Student: A cysteine sits in a helix at the binding site of our target, the STAS domain-containing protein from Streptosporangium.

The target sequence is MQVVQEPSSFEVNSTRGDDTLIILASGELAYQRTEEMRTEIDKAWQNPQPALMIIDVSSVVFCDATGLCELTRALQLSRSASVRLILTGAQGNLRHLLTITGLDRIFQTSPSTTEALKSA

The starting minibinder is MSEEERYEASFSMLYKVLDKLKKKADSEEEVQEKFARILADLSKYPNDPDAFEAAAERVIREV

Here is the predicted structure of the unmutated complex.
């Protein structure tokens, strides 16, 4: 049994299986926190480069313009390397931002990482 | 700055860029791809709010 601590304003972690890299973000993907996400992605990206990257944002509760900037940077990184990117679990204001900006037409999305992994 | 104010400021900047792109582009697809590229380029400024805003204003002016 794990004691649940009060979540920080932002956390990012990565896990890797075979050719799939999973980035798990939680909290506020916003100003001053996007560098943490960039650093985690860039570290986890190498050795070896994945065939599929999943960015799971199901626990992101707030996202601003700088957060969208980092997500599009990750998209450009994946495109330049011919790596698939699936954004999973977008909800709340992040889902709204993706819809009103039309970025939901550019990102491949899935309702959950579990669903994305089934289709991989 | 309150969470609501941060959210509204972000929307204002995003909409200004998007609106300018819509006025110049030949298609909706072109708008979305250029918008994504612009946002990716702006990602290099996330820890300096003054630099981020200055870069965003340049992008808005130049689009």
């Amino acid at each position: 049994m794990q004691v649940v601590q009060e979540p920080s304003s932002f956390e990012v972690n990565s896990t890797r299986g075979d050719d799939t890299l999973i980035i798990l973000a939680s909290g506020e993907l916003a100003y001053q926190r996007t560098e943490e996400m960039r650093t985690e992605i860039d570290k986890a990206w190498q050795n070896p480069q994945p065939a599929l990257m999943i960015i799971d944002v199901s626990s992101v509760v707030f996202c601003d313009a700088t957060g969208l900037c980092e997500l599009t940077r990750a998209l450009q990184l994946s495109r330049s390397a011919s790596v698939r990117l699936i954004l999973t679990g977008a909800q709340g204001n992040l889902r709204h931002l993706l819809t009103i900006t039309g970025l939901d037409r550019i990102f491949q999305t899935s309702p959950s990482t579990t669903e994305a992994l089934k289709s991989a | 700055m309150s969470e609501e104010e941060r959210y509204e400021a972000s929307f204002s900047m995003l909409y200004k860029v998007l609106d300018k792109l819509k006025k110049k582009a030949d298609s909706e697809e072109e708008v979305q791809e250029k918008f994504a590229r612009i946002l990716a380029d702006l990602s290099k400024y996330p820890n300096d709010p003054d630099a981020f805003e200055a870069a965003a204003e340049r992008v808005i002016r130049e689009v």

What lies against that cysteine?

Tutor: Target Cys69 meets the binder's Leu39, Ser43 and Phe52. Every structure and binding effect we discuss is computed, not measured.

Student: The first candidate mutates the binder's second helix with Q32R, F35Y and L39F. Gln32 lies against target Gly102, Arg105 and Ile106, Phe35 against Thr101 and Leu103, and Leu39 against Cys69 and Thr72. Is this an upgrade for binding?

Tutor: No, it's a large predicted downgrade. No reliable bound arrangement emerges, so I can only suggest crowding, or repulsion from target Arg105.

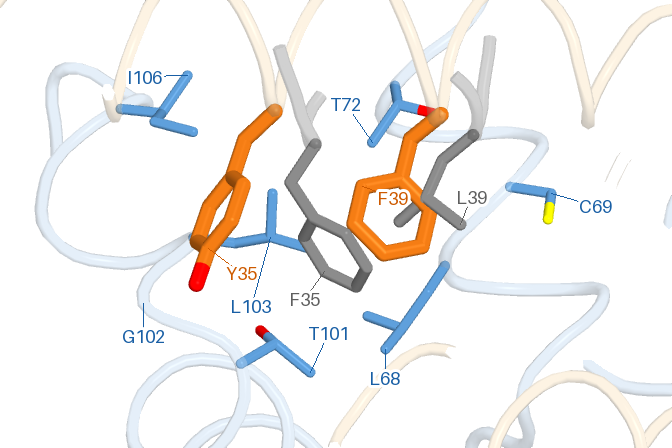
L39F and F35Y near target Cys69, Thr72, Thr101 and Leu103, with old side chains gray, new ones orange and target residues blue. The close-ups each come from a single predicted structure, whose polar contacts are dashed; the text follows the consensus of the predictions, so the two can differ.

Student: Take F11E and P46V. Phe11 rests on target Leu97 and Ile100, while Pro46 only brushes the region around Thr34 and Arg38. Tell me plainly whether this helps or harms.

Tutor: It helps predicted binding and becomes the running best. Val46 settles against target Thr66 and Cys69, while Glu11 merely grazes His96 and Ile100. Valine's new packing may outweigh the lost ring, though the mutations aren't tested separately.

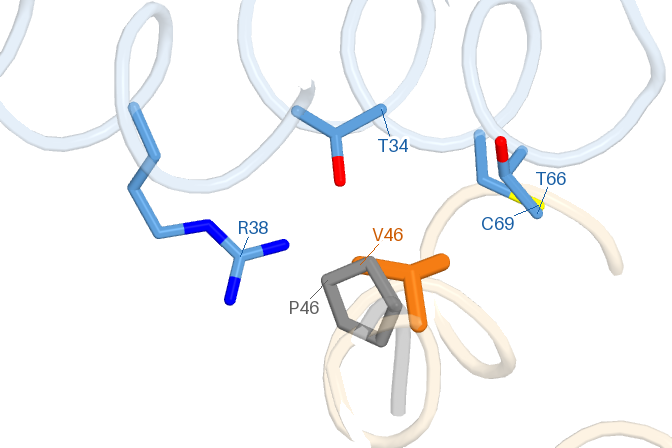
P46V beside target Thr34, Arg38, Thr66 and Cys69.

Student: How would binding shift with A36L, L42A and K44Q? Ala36 has only glancing contact around target Thr72 and Ile106, as Leu42 does with Cys69 and Lys44 with Arg38.

Tutor: It would likely weaken greatly. Leu36 reaches target Thr72, Leu75 and Ile106, while Ala42 and Gln44 remain marginal. However, binder Glu33 loses its packing on Ile106, and Leu39 on Leu68. Perhaps the larger residue at 36 displaces its neighbours.

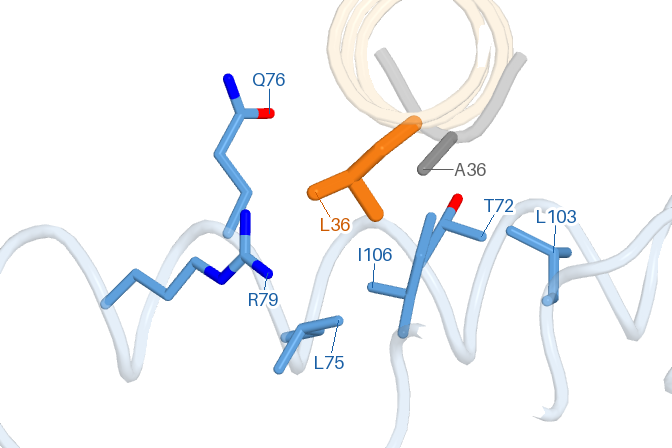
A36L near target Thr72, Leu75 and Ile106.

Student: Consider R6Y, L18M and L39P. Arg6 skims target Tyr31, Leu18 meets Thr101, and Leu39 covers Leu68, Cys69 and Thr72. My colleague expects poorer binding than the running best. Is that so?

Tutor: Yes, far poorer in the prediction, with no dependable placement on the target. Proline is the natural suspect, since it disrupts helical hydrogen bonding and removes leucine's reach.

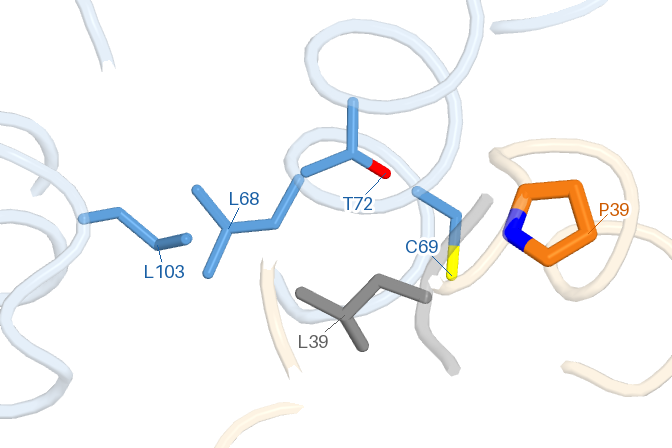
L39P overlaid on the earlier design's pose, near target Leu68, Cys69 and Thr72.

Student: Are Y7R and E33D an upgrade? Tyr7 leans on target Phe62, and Glu33 touches Ile106 and forms a salt bridge with Arg79.

Tutor: No, they're a predicted downgrade. Arg7 still meets target Phe62, but Asp33 loses the bridge and hardly reaches Ile106. Aspartate keeps the charge but is one carbon shorter, so length probably matters here.

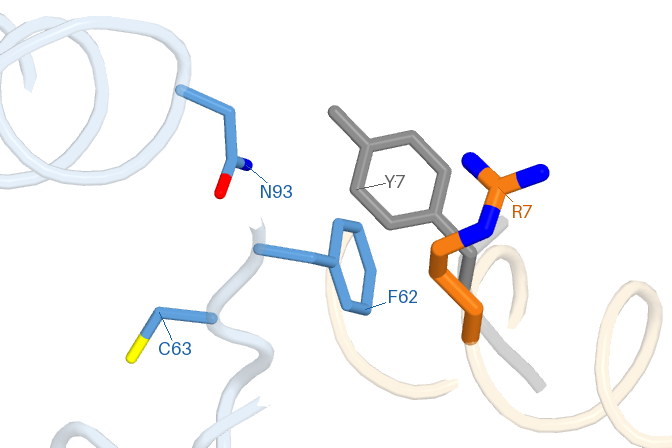
Y7R beside target Phe62, Cys63 and Asn93.

Student: Do L14M, A36W and N47E help or harm? Leu14 contacts target Ala65, Ala36 sits loosely near Thr72 and Ile106, and Asn47 lies against Glu35.

Tutor: They harm predicted binding severely. Met14 meets target Leu97, and Glu47 hydrogen-bonds to Thr34 and the Glu35 backbone but brings like charges together. Trp36 spreads from target Thr72 to Ile106, while binder Glu33 loses its salt bridge and Ala40 its packing on Thr72. Again, bulk at 36 may cost neighbouring contacts.

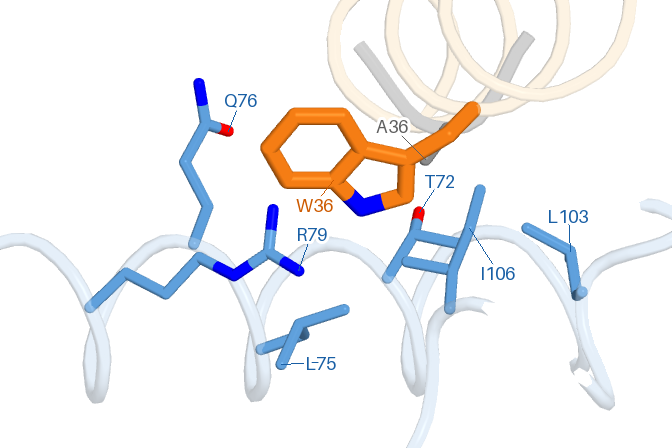
A36W among target Thr72, Leu75, Gln76, Leu103 and Ile106.

Student: How would binding shift with Y15R, E33Q and S43T? Tyr15 covers target Ile100, and Glu33 pairs with Arg79. Ser43 touches Cys69 and Arg73, and its backbone hydrogen-bonds to Arg38.

Tutor: It would likely weaken. Arg15 scarcely reaches target Ile100, Gln33 offers Arg79 only a neutral hydrogen bond, and Thr43 keeps the packing but loses the bond to Arg38. Any of these could contribute.

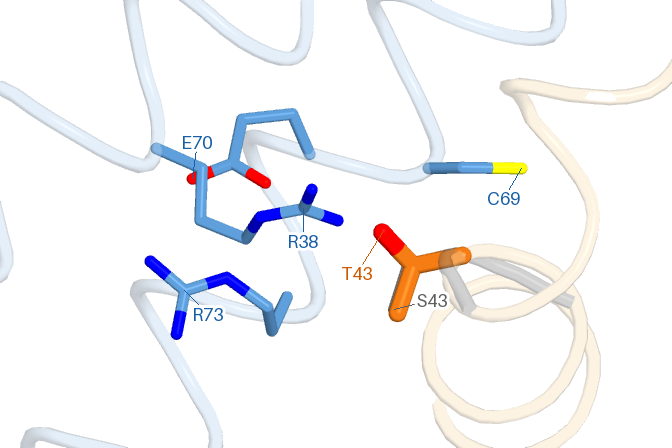
S43T near target Arg38, Cys69 and Arg73.

Student: My colleague thinks S10P with L18Q binds more poorly. Ser10 hydrogen-bonds to the backbone of target Ala65, and Leu18 rests on Thr101. Do you agree?

Tutor: Yes, predicted binding falls. Gln18 keeps its contact and adds a hydrogen bond to the target's Thr101 backbone. Pro10, however, loses serine's bond and may distort the first helix, whose contacts rearrange.

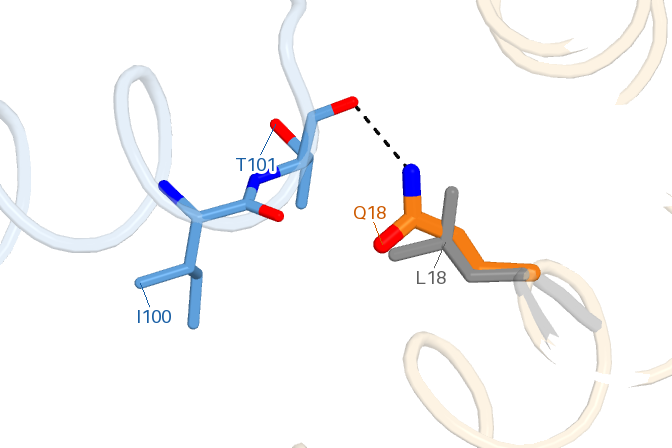
L18Q beside target Ile100 and Thr101.

Student: Are E3N, L39K and L42Y an upgrade? Glu3 sits near the like-charged target Glu28, Leu39 covers Leu68, Cys69 and Thr72, and Leu42 brushes Cys69.

Tutor: No, they're a steep predicted downgrade, with no convincing complex. Burying lysine's charge against that uncharged patch could be costly, though tyrosine's bulk may also matter.

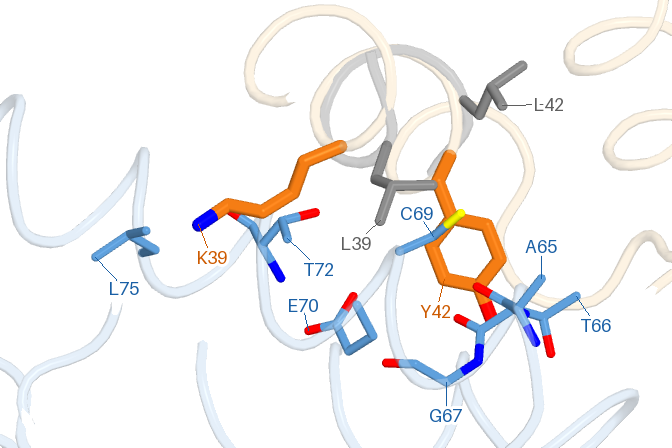
L39K and L42Y overlaid on the earlier design's pose, near target Thr66, Cys69 and Thr72.

Student: Tell me plainly about F35I, V46I and P49L. Phe35 contacts target Thr101 and Leu103, Val46 contacts Thr66 and Cys69, and Pro49 contacts Tyr31.

Tutor: They help predicted binding, and all join the running best. Ile35 stays on target Leu103, and Ile46 spans Thr34, Arg38 and Thr66. Leu49 still lies against Tyr31 and adds a hydrogen bond through its own backbone, which has the amide hydrogen that proline lacks. That may contribute, but the credit can't be divided.

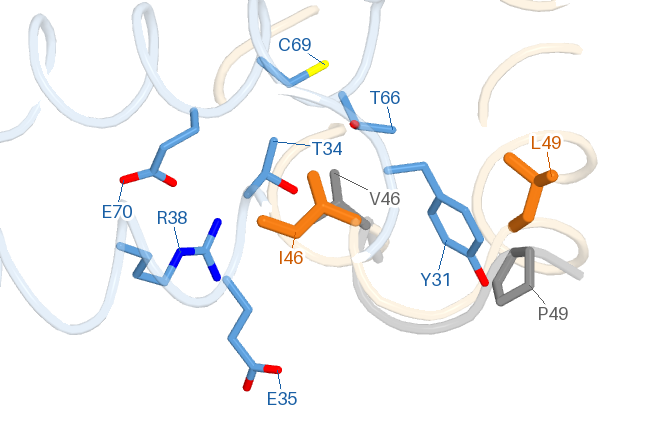
V46I and P49L near target Tyr31, Thr34, Arg38 and Thr66.

Student: How would binding shift with E3L, Q32A and I46T? Glu3 touches target Phe62 near Glu28, Gln32 meets Gly102 and Ile106, and Ile46 lies across Thr34, Arg38 and Thr66.

Tutor: It would probably strengthen, so this becomes the running best. Leu3 nestles against target Glu28 and Phe62 without the charge conflict, and Ala32 keeps glutamine's contacts. Thr46 hydrogen-bonds to Thr34 and Arg38 while touching Thr66 and Cys69. Its hydroxyl and methyl groups seem suited to that partly polar surface.

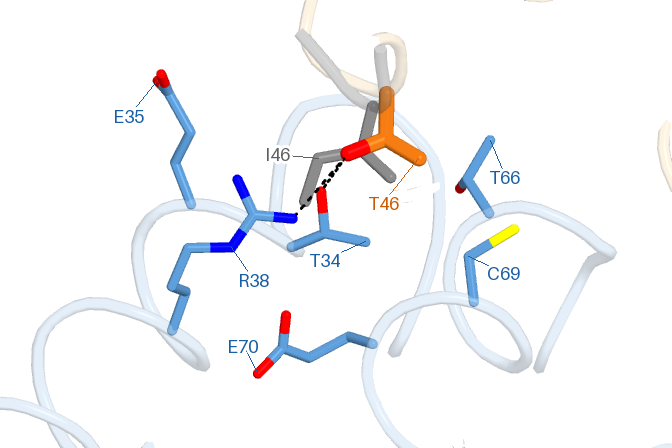
I46T among target Thr34, Arg38, Thr66 and Cys69.

Student: Thr46 has those hydrogen bonds, and Asn47 bonds to target Glu35. Would T46V with N47D bind more poorly, as my colleague thinks?

Tutor: No, predicted binding is comparable, and the running best stays. Val46 retains packing without the hydrogen bonds. Asp47 gains a salt bridge to target Arg38 but sits near the negative Glu35. Gains and losses may cancel, so threonine's hydroxyl doesn't look indispensable.

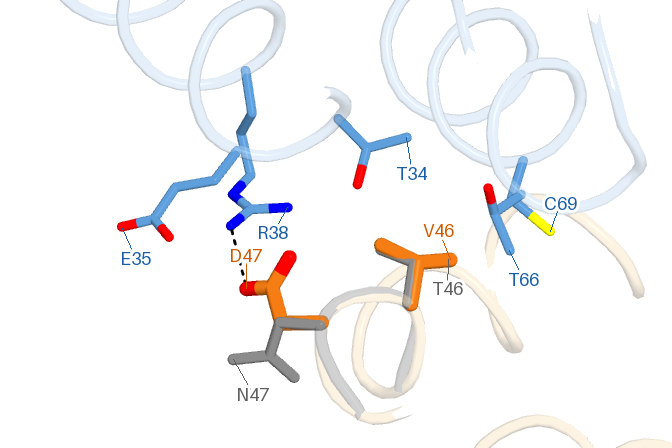
T46V and N47D near target Thr34, Glu35 and Arg38.

Student: Are E4K, K23A and R37Q an upgrade? Glu4 and Lys23 have no lasting target contact, and Arg37 just grazes Gln76.

Tutor: No, the prediction is a sideways move, so they aren't kept. Lys4 and Ala23 remain uninvolved. Gln37 hydrogen-bonds to target Gln76, but such a bond at the rim may do little more than replace one with water.

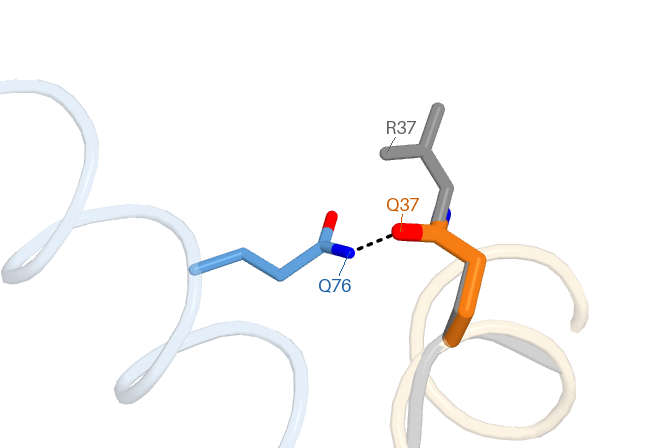
R37Q beside target Gln76.

Student: Do E4K, I35F and T46V help or harm? Glu4 is off the interface, Ile35 now rests on target Thr101, and Thr46 bonds to Thr34 and Arg38.

Tutor: They harm predicted binding greatly. Lys4 stays uninvolved, Val46 keeps only its packing, and Phe35 touches target Thr101 and Leu103. Meanwhile binder Leu3, Tyr7 and Leu14 lose contacts. E4K and T46V each appear in neutral candidates, which casts suspicion on I35F. Earlier designs accommodate Phe35, though, so any penalty probably depends on its surroundings.

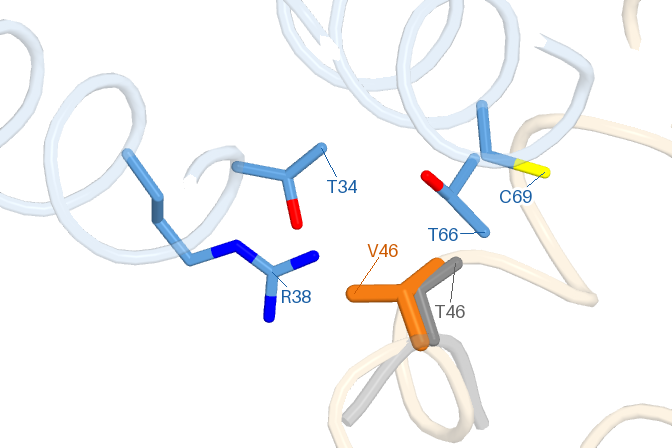
T46V near target Thr34, Arg38, Thr66 and Cys69.

Student: How would binding shift with L3M, Y15M and L39W? Leu3 meets target Glu28 and Phe62, Tyr15 meets Ile100, and Leu39 meets Leu68, Cys69 and Thr72.

Tutor: It would likely weaken. Trp39 keeps leucine's partners and adds packing and a hydrogen bond at target Ala65, and Met15 holds Ile100. But Met3 leaves its patch, and binder Tyr7 loses Leu97. The first helix may be seated less well, through either Met3 or tryptophan's bulk.

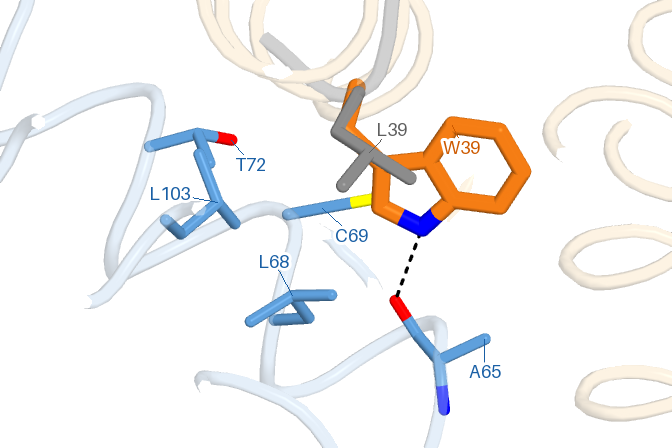
L39W against target Ala65, Leu68, Cys69 and Thr72.

Student: Consider E4K, S10A and A32D. Glu4 has no steady partner, Ser10 touches target Asp64 and bonds to the Ala65 backbone, and Ala32 meets Gly102 and Ile106. Does this bind more poorly, as my colleague expects?

Tutor: Yes, much more poorly in the prediction. Asp32 gains a salt bridge to target Arg105, but Ala10, like Lys4, makes no stable contact. The binder shifts, and its Leu3 and Tyr7 leave target Phe62. Losing serine's hydroxyl may release an anchor, or Asp32 may pull the binder aside.

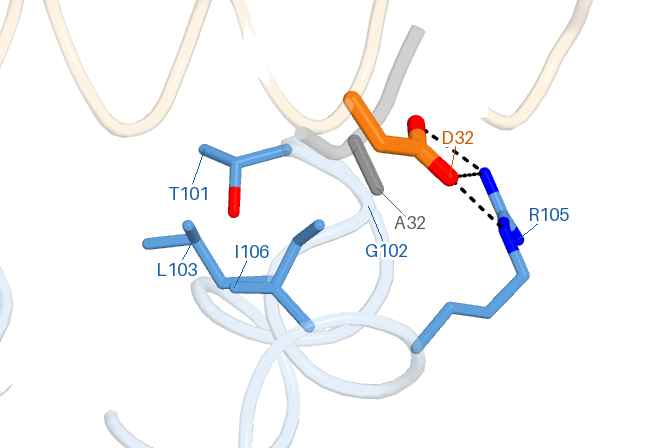
A32D near target Gly102, Arg105 and Ile106.

Student: Which design is best overall?

Tutor: The one carrying E3L, F11E, Q32A, F35I, P46T and P49L. Its interface is confidently modelled, and its predicted binding is far better than the starting design's.

Its sequence is MSLEERYEASESMLYKVLDKLKKKADSEEEVAEKIARILADLSKYTNDLDAFEAAAERVIREV

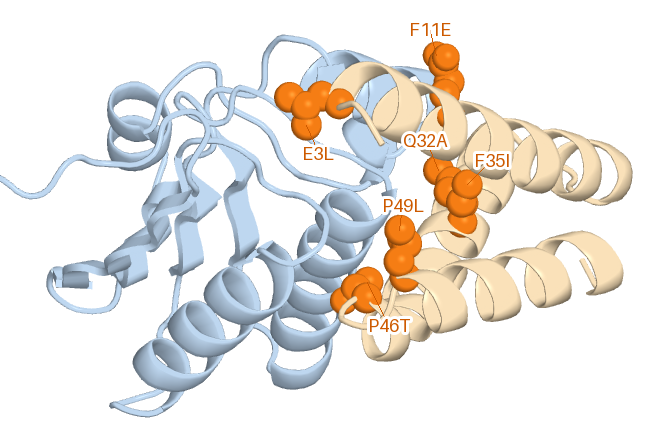
The whole final complex, with the target pale blue, the binder pale orange and side chains that differ from the start as orange spheres.

Student: What does this target want from a binder?

Tutor: With the caution that every mutation comes in a group, the predictions favor a moderately sized hydrophobic centre. That means binder Leu39 on target Leu68, Cys69 and Thr72, with Phe52 also on Cys69 and Ile35 on Thr101. Along the first helix, they favor Leu3 and Tyr7 on target Phe62, Tyr15 on Ile100, and leucines at 14 and 18 on Thr101.

Around that centre, they favor polar groups with suitable reach: binder Ser10 for the target's Ala65 backbone, Glu33 for Arg79, and Ser43 for Arg38. Binder position 46 suits a compact branched residue such as threonine, and 49 a leucine beside target Tyr31.

They argue against proline at binder positions 10 and 39, rings or charge at 39, bulk at 36, charge at 32, and shortening or neutralizing Glu33. A new contact seems to offer little when it unseats the ones around it.